# Mutational analysis of a minibinder against a probable molybdenum cofactor guanylyltransferase

The target is a probable molybdenum cofactor guanylyltransferase from Desulfitobacterium.

Target sequence: MGAIVSQTLLPMTGIILAGGKSSRMGCNKAFIEWDGVPLIERSLAIFHRVFSEVVISSNHPELYANYDVQVIKDNYPNQGPLGGLEACLRVAHYDYTFFAACDMPLLNSDVIRFMAEEIDGKDILAPEIAGGFYPLHAYYHKSCLTVFEKQLLAHRLSLRDIFRLCSVHYLTEEDFKDFPEIQRYLSSVNTPQECLALRKQQLQ

Starting binder sequence: MKKRLRKWSELNEGEKRFVRMLASIAYKQGVLKELISDIETDEEFDELLRKLKEAGGKSFYGFIYLIEEEEVEQ

All structures and outcomes described here are computed predictions, not measurements.

## 1. R17L+M21L+Y61D

Following R17L+M21L+Y61D, the complex shows severely impaired predicted binding and cannot be modelled reliably. In the starting binder, Met21 of helix 1 rests against target Tyr67, while Arg17 and Tyr61 make only glancing contacts. A branched leucine may fit Tyr67 poorly, or the aspartate may destabilize binder helix 3, but these effects cannot be separated. The starting design remains the template.

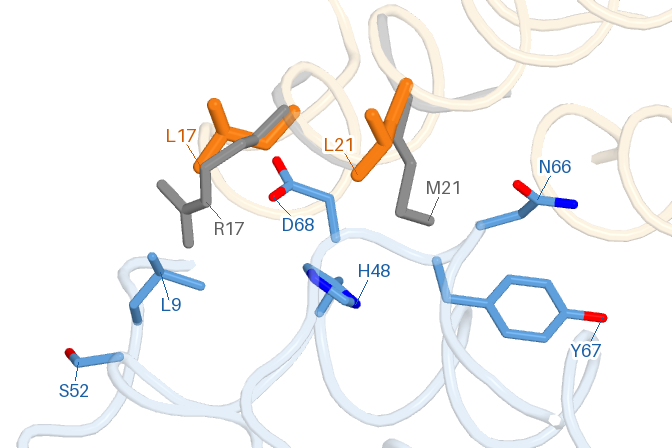
M21L and R17L overlaid on the template's pose near target His48 and Tyr67, with old side chains gray, new ones orange and target residues blue. Throughout, dashed lines are the polar contacts of just the one model drawn; the text follows the consensus of the predictions, so the two can differ.

## 2. E10Y+N12V+Q74M

The predicted interface for E10Y+N12V+Q74M is far worse than the template's, with no dependable binding mode. Of these binder loop residues, Asn12 is the most engaged, hydrogen-bonding to the target backbone at Gln7 and Arg49. A valine side chain cannot form those bonds, making N12V a plausible, though unisolated, cause. The template is kept.

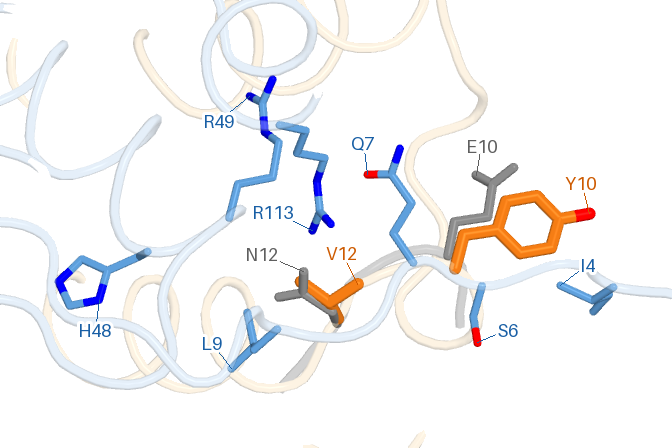
N12V and E10Y with target Ser6, Gln7, Leu9 and Arg49.

## 3. L22M+I25V+Q29I

Should L22M+I25V+Q29I be adopted, the target is expected to be held more tightly. All three mutations lie in binder helix 1. Met22 reaches target Glu41, whereas leucine has no persistent partner, perhaps because methionine is longer and more flexible. Val25 preserves the packing against target Asn66 and Tyr67, and Ile29 newly grazes Asn66. Individual contributions are unresolved, and the whole variant becomes the template.

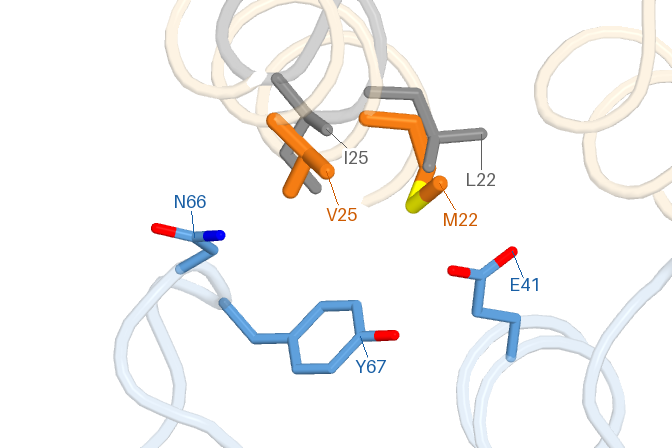
I25V and L22M with target Glu41, Asn66 and Tyr67.

## 4. S9D+R17K+V25M+G62S

Following S9D+R17K+V25M+G62S, modelled binding is essentially unchanged. Binder Lys17 lies against target His48 as arginine does, and loop position 9 remains unengaged. Met25 keeps the contact with target Asn66 but loses Tyr67, while Ser62 in helix 3 gains a hydrogen bond to target Glu41. Gain and loss may cancel, or both may be minor. The mutations are not retained.

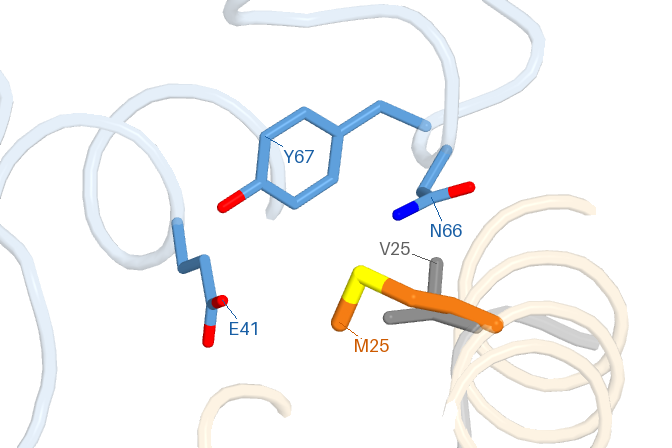
V25M with target Glu41, Asn66 and Tyr67.

## 5. K28S

The computed interface for K28S is much poorer than the template's, and the binder's placement becomes uncertain. Lys28, in binder helix 1, leans on target Asn66. Serine probably lacks the reach for this contact and is also less favorable in a helix. Lys28 stays.

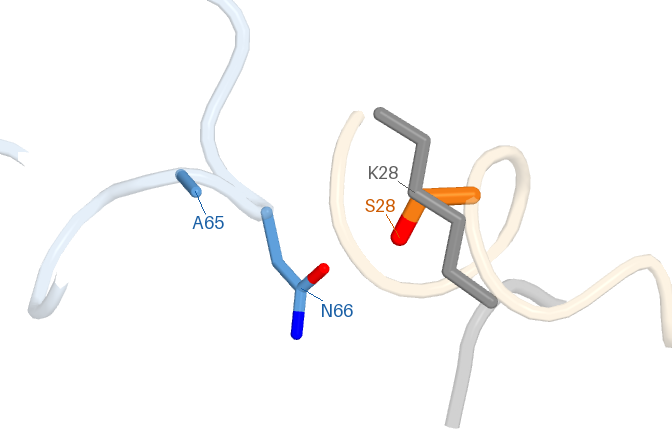
K28S superimposed on the template's pose, with target Ala65 and Asn66.

## 6. K16R+K58R+F60Y+E68I

With K16R+K58R+F60Y+E68I, the target is predicted to be held more tightly. In binder helix 3, replacing Lys58 removes a salt bridge to target Glu33 and packing against Gly36, and none of the four new side chains contacts the target consistently. Elsewhere, binder Leu66 gains packing against target Arg42. The helix may have shifted subtly, but direct contacts at the mutated sites do not explain the improvement. This variant becomes the template.

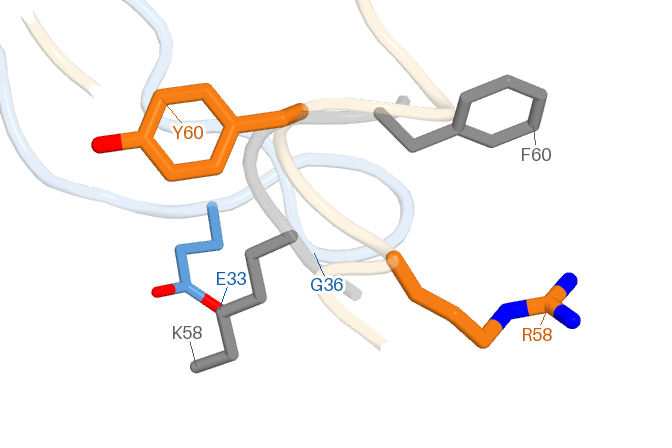
K58R and F60Y with target Glu33 and Gly36.

## 7. G14A

Following G14A, predicted binding is greatly impaired, and no credible complex emerges. Gly14, in binder helix 1, lightly brushes target Leu9 and His48. Alanine adds only a methyl group and usually favors helices, so the result suggests that there is no room for a side chain here. Glycine is retained.

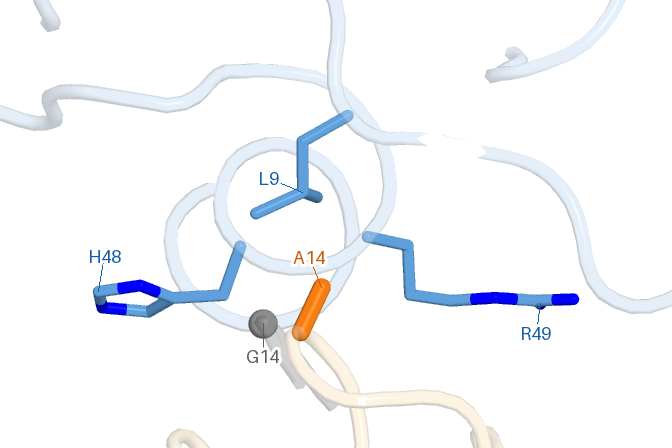
G14A with target Leu9, His48 and Arg49.

## 8. Y65F

The modelled interface for Y65F is about equal to the template's. Although Tyr65 of binder helix 3 meets target Asp35 and Val37 in the starting design, it has no stable contact in the current template, and phenylalanine gains none. The hydroxyl appears dispensable in this context. The template is unchanged.

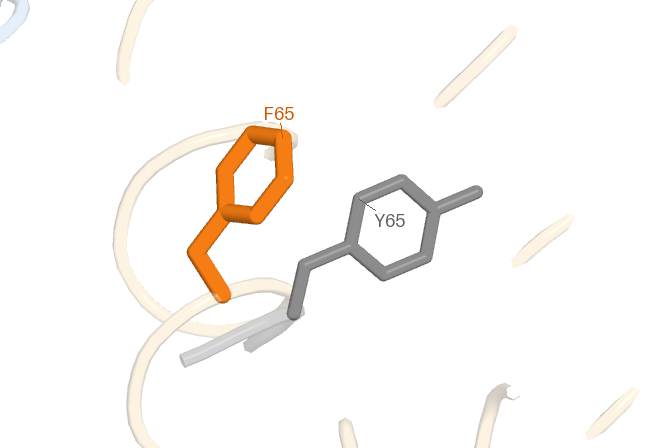
Y65F, with no target residue near enough to be drawn.

## 9. E15R+F18W+I67V

Should E15R+F18W+I67V be adopted, the target is expected to be held far more weakly, with no well-defined docking. In the template, Glu15 forms a salt bridge with target Arg49, Phe18 covers target Leu44, Ala45 and His48, and Ile67 also meets Ala45. Arg15 could repel Arg49, tryptophan could crowd the target helix, and valine could fall short of it. This variant cannot distinguish among these causes and is discarded.

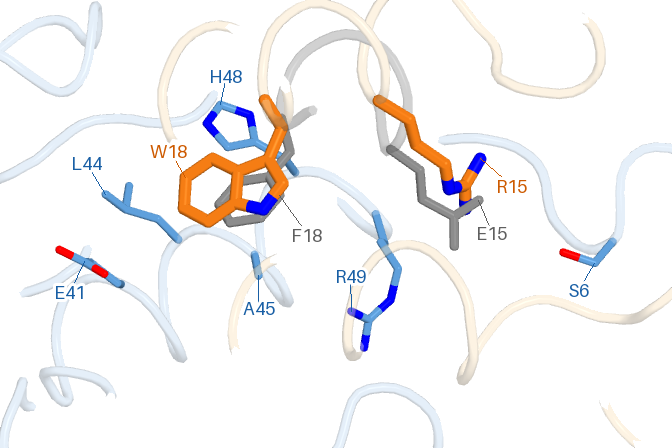
F18W and E15R with target Leu44, Ala45, His48 and Arg49.

## 10. S59K

Following S59K, computed binding stays about the same. Ser59 of binder helix 3 skims target Gly36 and Val37, and lysine extends this light contact to Pro38, as might be expected at a tolerant edge of the interface. Binder Arg17 gains packing against target His48, while binder Leu66 loses a backbone hydrogen bond to target Arg49. Serine is kept.

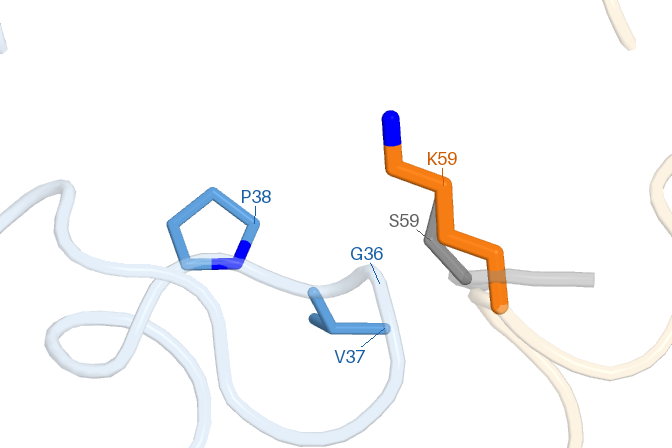
S59K with target Gly36, Val37 and Pro38.

## 11. I67V

The predicted interface for I67V alone is far worse than the template's. Ile67 in binder helix 3 sits against target Ala45, and valine, one carbon smaller, loses that contact. The extra nonpolar bulk may fill the interface or support the helix. This mutation could suffice to explain variant 9, leaving the effects of E15R and F18W unresolved. Ile67 stays.

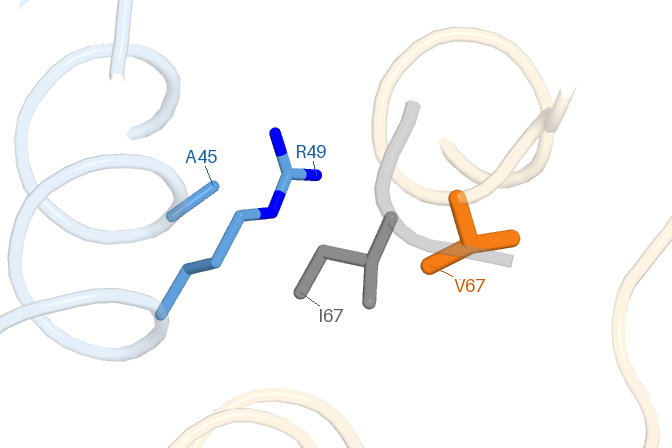
I67V with target Ala45 and Arg49.

## 12. E10M+E15D+M21H+I29Y

With E10M+E15D+M21H+I29Y, the target is predicted to be held much more weakly, in no reliable orientation. Template Glu15 bonds to target Ser6 and Arg49, which the shorter aspartate may not reach. Binder Met21 nestles among target Leu44, His48, Tyr67 and Asp68, where a rigid, polar histidine may fit badly. Binder Glu10 bonds to target Ser6 through its backbone and Ile29 is marginal, though neither mutation can be excluded as a cause. The template stands.

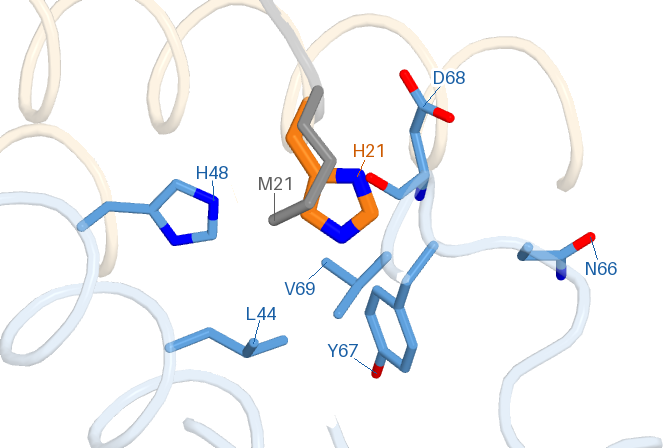
M21H overlaid on the template's pose, with target Leu44, His48, Tyr67 and Asp68.

## 13. R6E+N12D+E15A

Following R6E+N12D+E15A, modelled binding deteriorates sharply, leaving no trustworthy arrangement. Binder Arg6 lies near the like-charged target Arg49, so reversing its charge might seem helpful, but it also hydrogen-bonds to target Ser6. Asp12 lacks asparagine's donor group for bonding to the target backbone, and Ala15 cannot form the salt bridge. Disruption of this polar network probably outweighs any relief of repulsion. The variant is dropped.

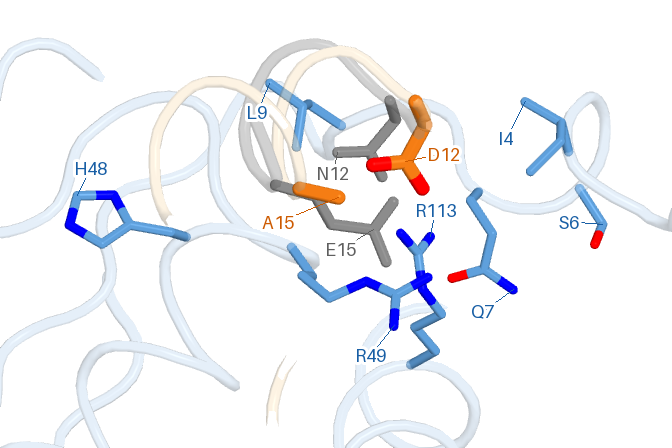
N12D and E15A with target Ser6, Gln7, Leu9 and Arg49.

## 14. S9M+E13R+F18M+L66K

The computed interface for S9M+E13R+F18M+L66K falls far below the template's, and the binder is not placed with confidence. Binder Ser9 and Glu13 are peripheral. F18M removes the ring lying across target Leu44, Ala45 and His48, while L66K puts a positive charge where leucine meets target Arg42. Either could contribute, but neither is tested alone. The template is kept.

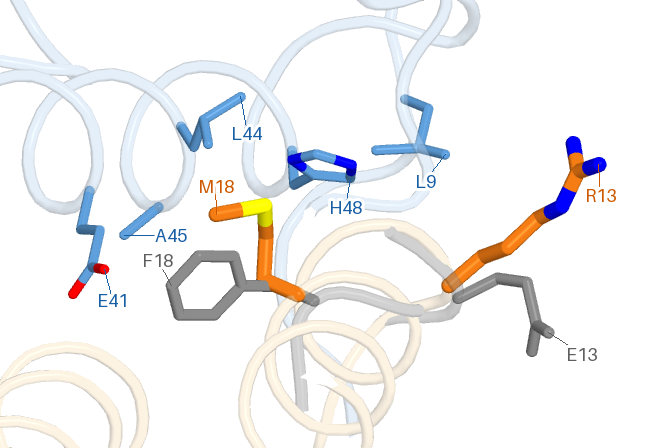
F18M and E13R superimposed on the template's pose, with target Leu9, Leu44, Ala45 and His48.

## 15. F63V

Should F63V be adopted, the target is expected to be held more tightly. Phe63 in binder helix 3 presses against target Val37 and Glu41, whereas valine makes no lasting contact, so the benefit is presumably indirect. In the resulting model, binder Tyr65 lies against target Arg42, Ala45 and Ile46, and binder Arg58 meets target Pro38. Removing the bulky ring may let the helix settle more favorably. The mutation is retained.

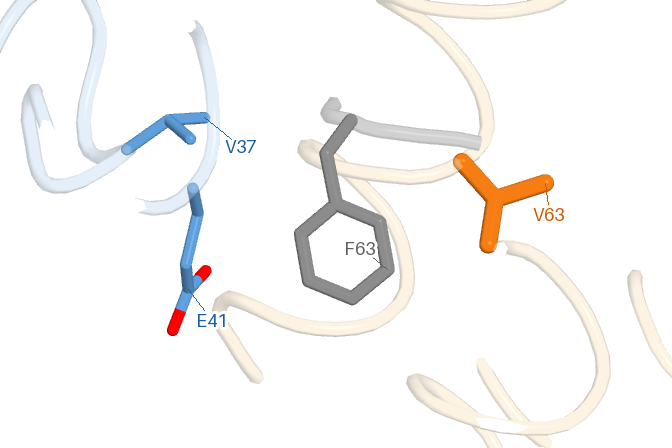
F63V with target Val37 and Glu41.

## Final design and target preferences

Variant 15 is the best overall, with predicted binding far better than that of the starting design. It carries K16R+L22M+I25V+Q29I+K58R+F60Y+F63V+E68I.

Final binder sequence: MKKRLRKWSELNEGERRFVRMMASVAYKIGVLKELISDIETDEEFDELLRKLKEAGGRSYYGVIYLIIEEEVEQ

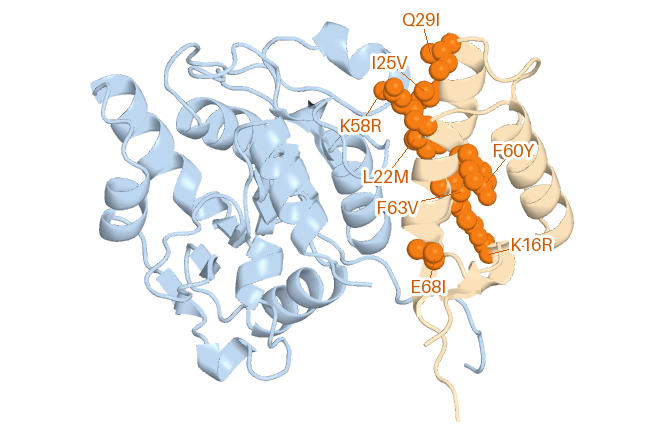
The final complex, with the target pale blue, the binder pale orange and side chains that differ from the start as orange spheres.

The predictions favor a binder that combines polar anchoring around target Ser6, Gln7 and Arg49 with nonpolar packing along the target helix from Glu41 to His48. An amide at binder position 12 and a glutamate at 15 supply the anchoring. Aromatic Phe18 and Tyr65, flexible Met21 and Met22, and aliphatic Leu66 supply the packing, which Val25 extends to target Asn66 and Tyr67. Most of these preferences are inferred from contacts and combined mutations.

Single mutations give firmer support for glycine at binder position 14, the long lysine over serine at 28, isoleucine over valine at 67, and valine over phenylalanine at 63. The predictions argue against enlarging position 14, shortening 28 or 67, or dismantling the polar network, and more tentatively against introducing positive charge beside target Arg42 or Arg49.